# Mutational analysis of a nanobody designed against a bacterial DUF1015 protein

The target was a bacterial DUF1015 domain-containing protein.

Target sequence: MTVIFPDNQLNVIDYNRVVKDLNGLSTKDFFKALQESFDIECKCDCTKDGGKCNCEFPCHCECSTEYKPNKLHNFSMYIEGVWYSLTAKPGTYNDSDPIGVLDVTILSNLVLDKILGIKDLRTDKRIDFVGGIRGLGELKRRVDSGEMKVAFALYPVSMKQIIDIADTGNIMPPKTTWFEPKLRSGLVIHTLD

Starting nanobody, numbered sequentially along the chain: QVQLQESGGGLVQPGGSLRLSCIASGRTGYIIAIGWFRQVPGKERTFVSGIFPSGDPTYYVNSVKGRFTISRDRAKNTVYLQMNSLKPEDTAVYYCAAFDGIDAYLYWGQGTQVTVSS

The two are predicted to dock like this:
Amino acid sequence: MTVIFPDNQLNVIDYNRVVKDLNGLSTKDFFKALQESFDIECKCDCTKDGGKCNCEFPCHCECSTEYKPNKLHNFSMYIEGVWYSLTAKPGTYNDSDPIGVLDVTILSNLVLDKILGIKDLRTDKRIDFVGGIRGLGELKRRVDSGEMKVAFALYPVSMKQIIDIADTGNIMPPKTTWFEPKLRSGLVIHTLD
Amino acid sequence: QVQLQESGGGLVQPGGSLRLSCIASGRTGYIIAIGWFRQVPGKERTFVSGIFPSGDPTYYVNSVKGRFTISRDRAKNTVYLQMNSLKPEDTAVYYCAAFDGIDAYLYWGQGTQVTVSS
Repeated sequence: MTVIFPDNQLNVIDYNRVVKDLNGLSTKDFFKALQESFDIECKCDCTKDGGKCNCEFPCHCECSTEYKPNKLHNFSMYIEGVWYSLTAKPGTYNDSDPIGVLDVTILSNLVLDKILGIKDLRTDKRIDFVGGIRGLGELKRRVDSGEMKVAFALYPVSMKQIIDIADTGNIMPPKTTWFEPKLRSGLVIHTLD
Repeated sequence: QVQLQESGGGLVQPGGSLRLSCIASGRTGYIIAIGWFRQVPGKERTFVSGIFPSGDPTYYVNSVKGRFTISRDRAKNTVYLQMNSLKPEDTAVYYCAAFDGIDAYLYWGQGTQVTVSS
């Protein structure tokens, strides 16, 4: 892509995820599984305890502070009253793959499918989506009420990432959406001469 | 599943204006970005303009800044591209694209021809 986006500061609204259970895992075992693919940081302000946080996973912090993902491949997680930063480890994603580099893909593959057993995001009743416009507070509310067990917030997708996906269609047309037999209209447009 | 239908293309003189429309239908509730691309025959399809469903921010390739305006009507699931001060180099097939934030899936319309010629 040769186009420069000089003001690429995004207030993009993503769809965040809430999940009803941990696929039968204890919270401790869930964190063990996460640590295979993510660097995990507990988000606590423990100034009341002399500025120390005794953060084993799961962290038992009284002063957890809301955490918004701050960069590509960084995620926010809320579980059992505590916010966490999750950063995908190098080698767990492919930066050269326009789809594989997406944080929605990374979360879906490394957490939702691999750990939580959620393979089809549209039909699995254990997952729901929360529009980012509703803020991180809605994620907290859904977990604190007991309705959901864990929530994830994603770093917003950029317009550049969307353009890069579109450029894949310019180079490799058969495996993208417009060649898939979901609707017939896309297949005909480029084969007529 | 999302379907996109473009309209508003046509033949216009240099300096003229056109307004393109993209109507989205189907399962549109998870679309997190909509944009316009254009393609000149024999060349790759290139980005023109994009908008998030919130209406902000909007994005433009430098060659169309100040001449093109992207906007949306949320009630009608419609995105518009107002094209003013059209130049012959704007001649292309214009495609609407929509990005689904759940499936990481990019949907395309069928395209509408814009021709700028005297």

All structures and binding effects described here were inferred by computation, and none was measured.

## Variant 1: D56R, Y59W, L106T

D56R, Y59W and L106T left the nanobody a much weaker predicted binder. Nanobody Y59 in CDR2 had rested against target F5 and M159, L106 in CDR3 had covered target helix residues I165 and A166, and D56 had only grazed target N11. The variant could not be placed reliably, but the smaller, more polar threonine may have suited that hydrophobic helix poorly.

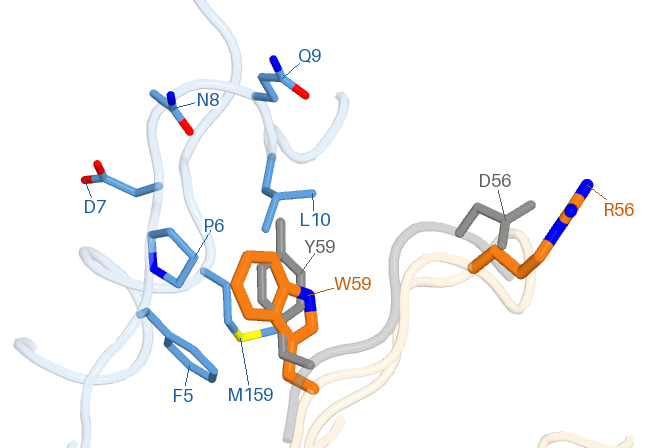
Y59W and D56R near target F5, Q9 and M159, with old side chains gray, new ones orange and target residues blue. Dashes in these pictures mark polar contacts in a single prediction; the text follows the consensus of the predictions, so the two can differ.

## Variant 2: I32T, Y59L, Y105S, L106N

The computed effect of I32T, Y59L, Y105S and L106N on binding was a large reduction, and no dependable complex emerged. Nanobody I32 in CDR1 had contacted target Y15 and V157, whereas Y105 had lacked a steady partner. Placing polar groups at two hydrophobic contacts, positions 32 and 106, was a plausible cause, as was losing the ring at 59.

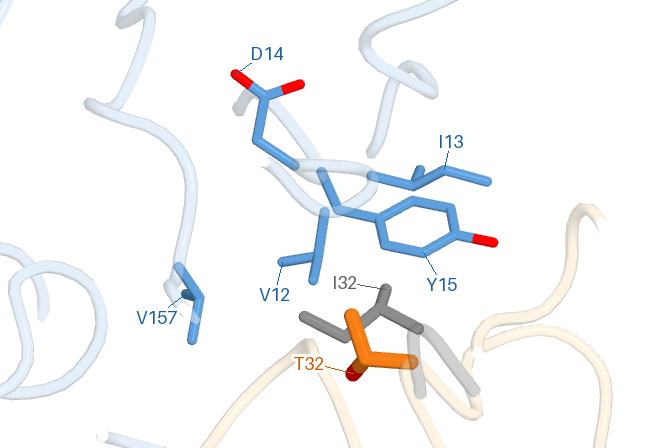
I32T near target I13, Y15 and V157.

## Variant 3: G101F, L106Y

With G101F and L106Y, predicted engagement with the target faded sharply. Nanobody G101 in CDR3 had lain just within reach of target R17 and V104. Two added aromatic rings may have crowded the interface, although the model was too uncertain to show this.

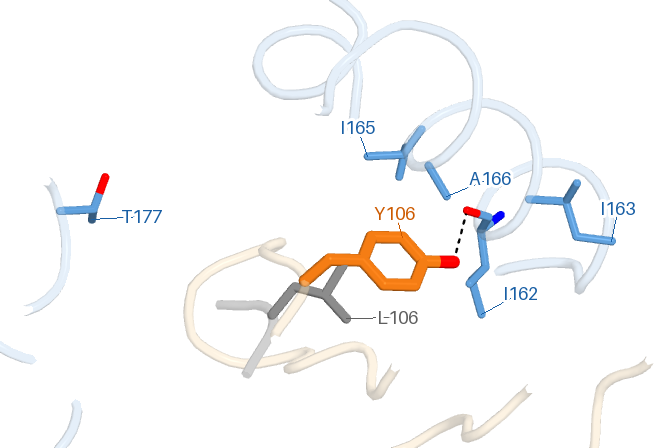
L106Y near target I162, I165 and A166.

## Variant 4: R27T, G29N, F52T, L106M

Under R27T, G29N, F52T and L106M, modelled affinity hardly moved, and the starting sequence remained the working design. Nanobody M106, flexible and still hydrophobic, met target I162 and A166 and made a backbone hydrogen bond to target N170. R27T removed a positive charge near target R122. These changes may have offset the loss of nanobody F52's packing against target V12 and M159 and of G29's backbone hydrogen bond to target Y15.

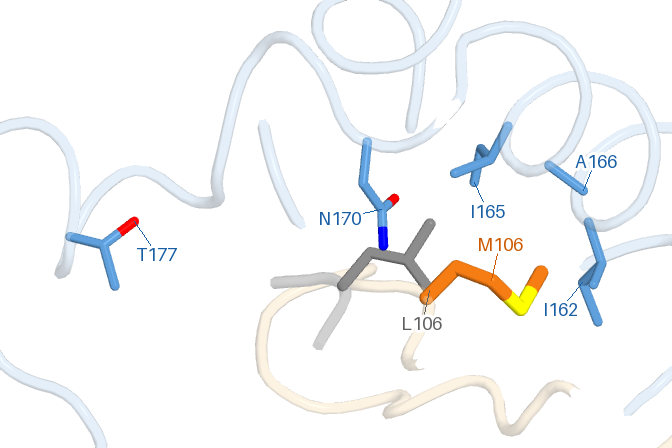
L106M near target I162, A166 and N170.

## Variant 5: G29L, Y30E, G50W, F99L

G29L, Y30E, G50W and F99L produced a far weaker predicted binder, with no reliable placement. Nanobody Y30 had lain against target Y15 and F129, and F99 against target L102, V157, I162 and I165. Removing either ring could have cost hydrophobic packing, and tryptophan at 50 may have crowded target M159.

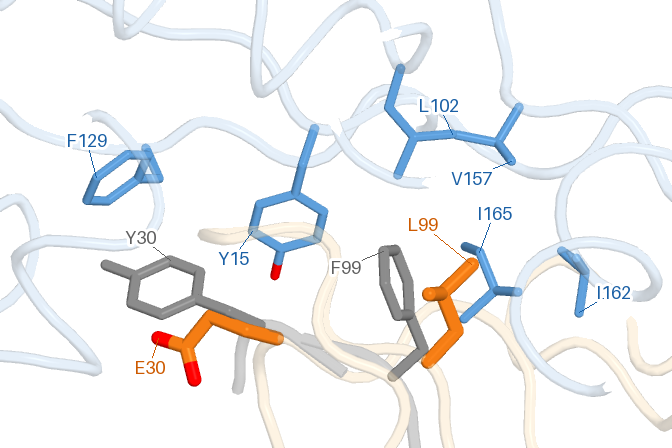
F99L and Y30E near target Y15, F129, I162 and I165.

## Variant 6: S54T, L106F

Judged against the working design, S54T and L106F reduced predicted binding. Nanobody F106 kept target I165 and A166 and added I162, but the nanobody shifted. Its framework residues E44 and R45 lost target N170, and its I32 lost target V157. The rigid ring may have gained local packing at the expense of the wider fit, though T54 also gave up faint contacts.

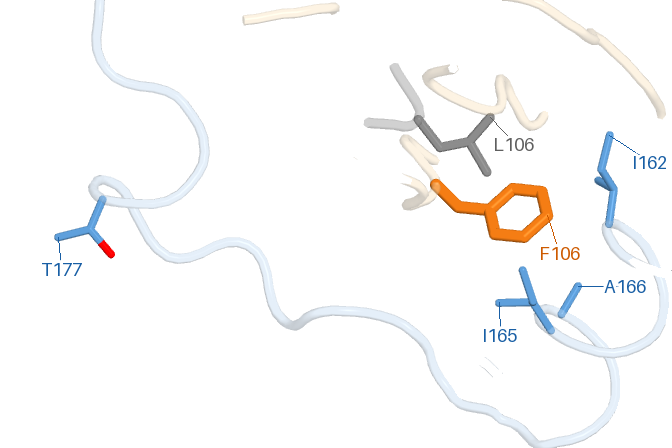
L106F near target I162, I165 and A166.

## Variant 7: R27N, S54R, F99W, Y105Q

Modelled engagement faded with R27N, S54R, F99W and Y105Q. Nanobody R54 reached target I133, but W99 lost target V157, and nanobody I102 no longer packed against target Y15. Tryptophan may have been too large to seat CDR3 as phenylalanine had.

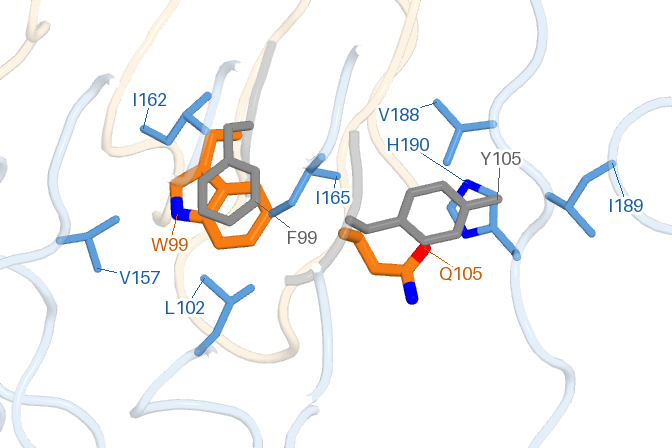
F99W and Y105Q near target L102, I162, I165 and V188.

## Variant 8: A33Q, Y59F, I102F

Under A33Q, Y59F and I102F, computed affinity moved steeply downward. Nanobody I102 had fitted against target Y15, L121 and F129, with a backbone hydrogen bond to target R17, while A33 had skimmed target M159 and I162. Extra bulk at either site may have been disruptive, but no trustworthy complex was available to confirm it.

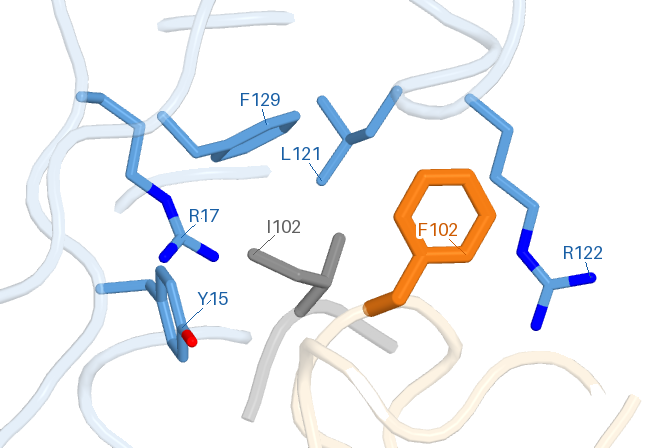
I102F, laid onto the working design's pose, near target Y15, R17, L121 and F129.

## Variant 9: G29Y, F52Y, Y105F

G29Y, F52Y and Y105F left the nanobody an about equally good predicted binder and were not retained. Its Y29 added packing against target Y15, its Y52 hydrogen-bonded to the backbone of target M159, and its F105 reached target M172, P173 and W178. The framework lost its contacts with target N170, perhaps cancelling these gains.

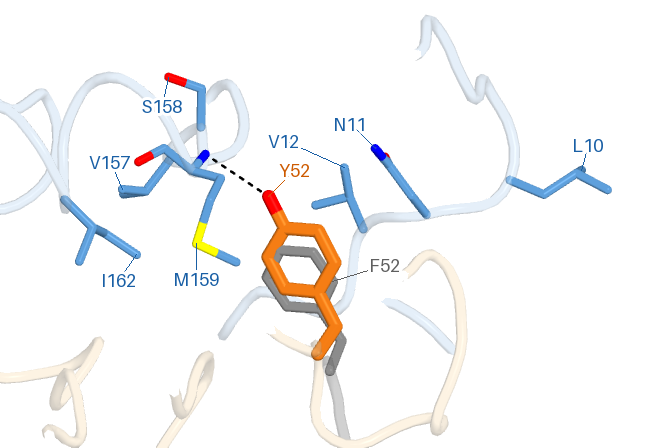
F52Y near target N11, M159 and I162.

## Variant 10: G50A, D100G, D103Q, L106F

The predicted effect of G50A, D100G, D103Q and L106F on binding was a large reduction, and the nanobody's position became uncertain. Its D103 had formed a salt bridge with target R122, with D100 close by. Removing both CDR3 acids probably deprived that arginine of charge partners, on top of any strain from phenylalanine at 106.

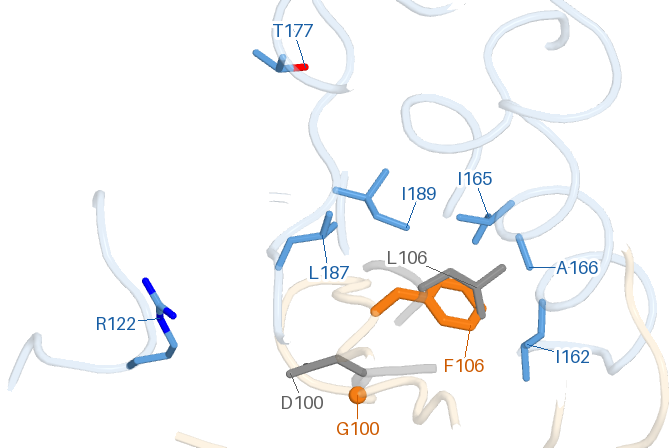
L106F and D100G near target R122, I165 and A166.

## Variant 11: Y105K, L106N

With Y105K and L106N, expected engagement faded greatly, leaving no reliable bound arrangement. Because nanobody Y105 had made no steady contact, the likelier cause was polar asparagine replacing leucine against target I165 and A166.

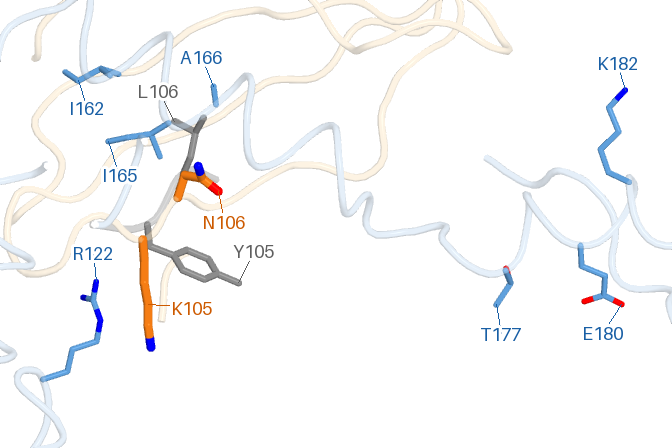
L106N and Y105K near target R122, I165 and A166.

## Variant 12: S54N, D56G

Under S54N and D56G, predicted affinity moved upward, and this variant became the working design. Both CDR2 residues had only brushed the target loop around N11, and neither replacement made a steady contact. As the nanobody shifted, its F52 gained packing against target I162 and its D103 against target R122, while its I32 lost target V157. The benefit appeared indirect, possibly because glycine allowed CDR2 to settle differently.

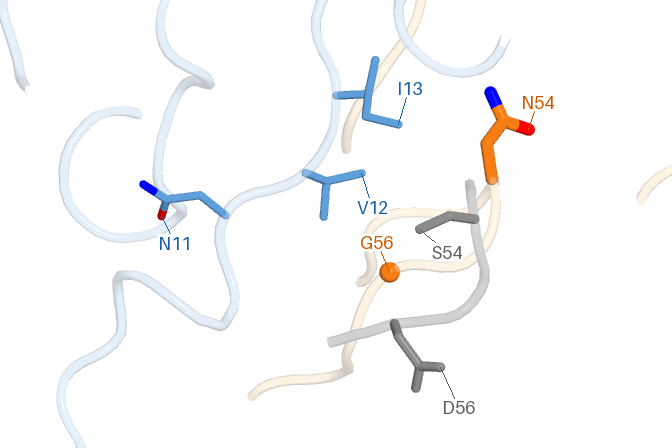
S54N and D56G near target N11, V12 and I13.

## Variant 13: G29E, I34M, T58P, D103E

G29E, I34M, T58P and D103E made the nanobody a stronger predicted binder and were carried forward. Its E103 preserved the salt bridge with target R122 despite approaching the like-charged target D120, and its E29 kept the backbone hydrogen bond to target Y15. Nanobody I32 gained target I13, while F52 traded target V12 for I13 and S158. M34 and P58 had no steady target contact and may have shaped the nanobody's loops, but no single mutation could be credited.

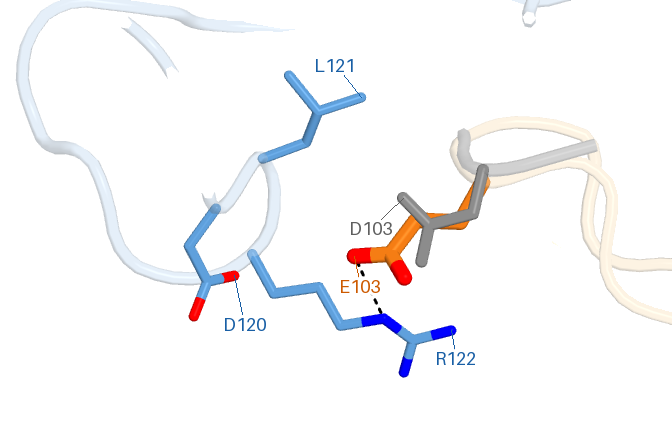
D103E near target D120, L121 and R122.

## Variant 14: G101V, A104P, Y105K

The computed effect of G101V, A104P and Y105K on binding was an improvement, and all three entered the working design. Nanobody A104 had contacted only target V104, whereas proline also reached target I99 and L102, plausibly filling a hydrophobic patch while stiffening CDR3. Nanobody V101 made only light contacts. Framework E44 gained a salt bridge with target K182, although nanobody I102 lost its contacts with target Y15 and R17. K105 had no steady partner, and its acceptance here further implicated L106N in variant 11.

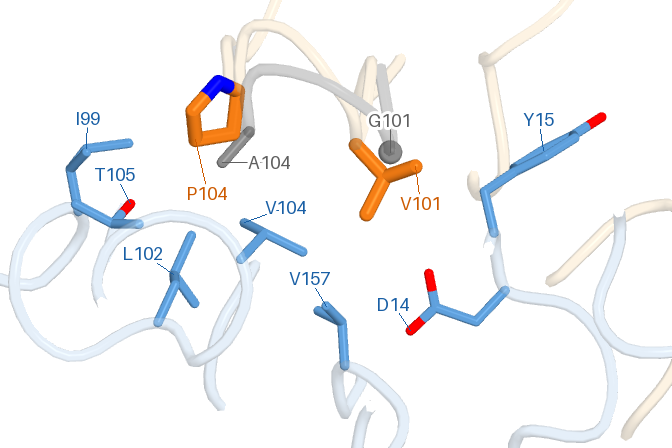
A104P and G101V near target Y15, I99, L102 and V104.

## Variant 15: F99M, L106A

Predicted engagement fell far below that of the working design with F99M and L106A. Nanobody M99 still met target I162 and I165, but the short A106 lost target I165. Despite some new contacts elsewhere, nanobody E29 and Y30 lost target Y15, and E44 lost target N170. Less hydrophobic bulk against the helix probably unsettled the wider interface.

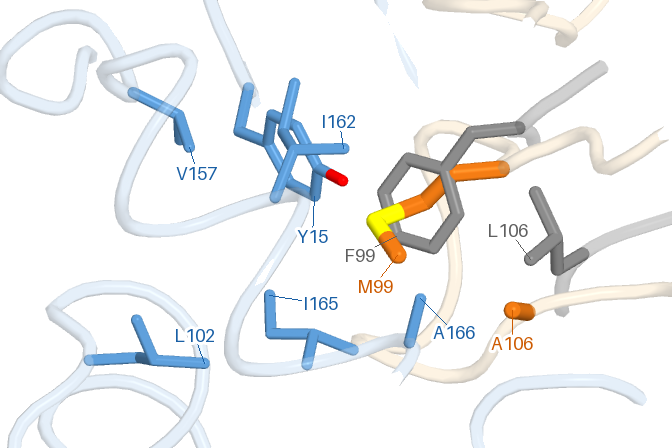
F99M and L106A near target I162, I165 and A166.

## Variant 16: P57I, F99Y, I102V

Under P57I, F99Y and I102V, modelled affinity moved downward. Local contacts did not explain this: nanobody I57 gained target L10, Y99 added target V157, and V102 kept target L121 and F129. The salt bridge between nanobody E44 and target K182 was lost, and placing a hydroxyl among hydrophobic side chains may also have carried a cost.

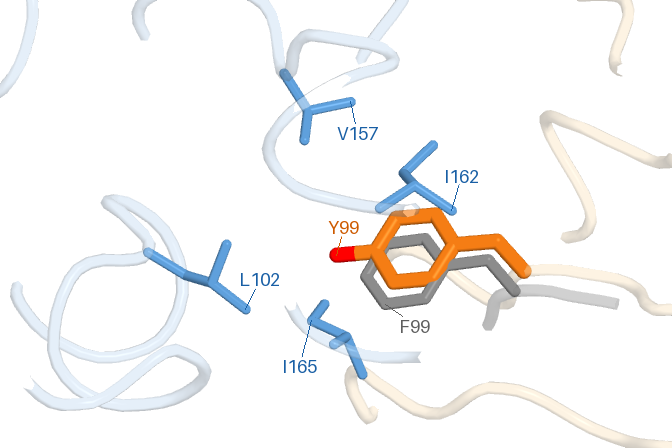
F99Y near target L102, V157, I162 and I165.

## Variant 17: N54E, D100E

N54E and D100E left the nanobody a roughly equivalent predicted binder and were not adopted. Position 54 loosened its contact with target I13, and salt bridges were lost from nanobody position 100 to target R122 and from E44 to target K182. The neutral result suggested that these contacts contributed little or were compensated.

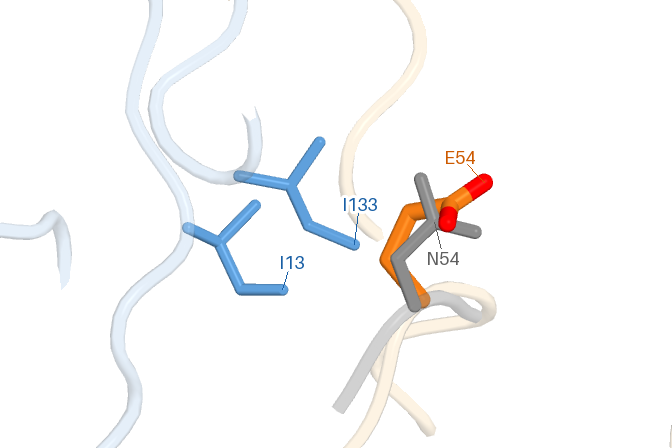
N54E near target I13 and I133.

## Final design

Variant 14 was the best design overall, with far stronger predicted binding than the start. It carried G29E, I34M, S54N, D56G, T58P, G101V, D103E, A104P and Y105K.

Final sequence: QVQLQESGGGLVQPGGSLRLSCIASGRTEYIIAMGWFRQVPGKERTFVSGIFPNGGPPYYVNSVKGRFTISRDRAKNTVYLQMNSLKPEDTAVYYCAAFDVIEPKLYWGQGTQVTVSS

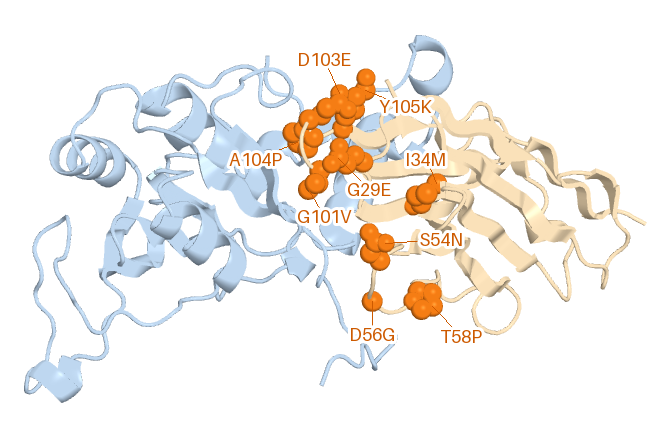
The final complex, with the target pale blue, the nanobody pale orange and side chains that differ from the start as orange spheres.

## What the predictions favored

The predictions favored hydrophobic coverage of target I162, I165 and A166 by nanobody F99 and L106, flanked by framework F37, F47 and W108. Aromatic nanobody residues covered target Y15 and F129 (Y30) and target M159 (F52, Y59), while aliphatic I102 met target L121 and F129. The preferred designs kept an acid at 103 opposite target R122, and the best added proline at 104 against target I99, L102 and V104. Gains came from changes around the main hydrophobic contacts that left those side chains in place.

The predictions disfavored polar, very small or aromatic residues at nanobody position 106, where only methionine appeared in a neutral variant. Every variant that replaced F99 or I102 also fared worse, as did those placing bulky residues at 33 or 50, or a ring at 101. Because mutations always came in groups, these preferences remained inferences.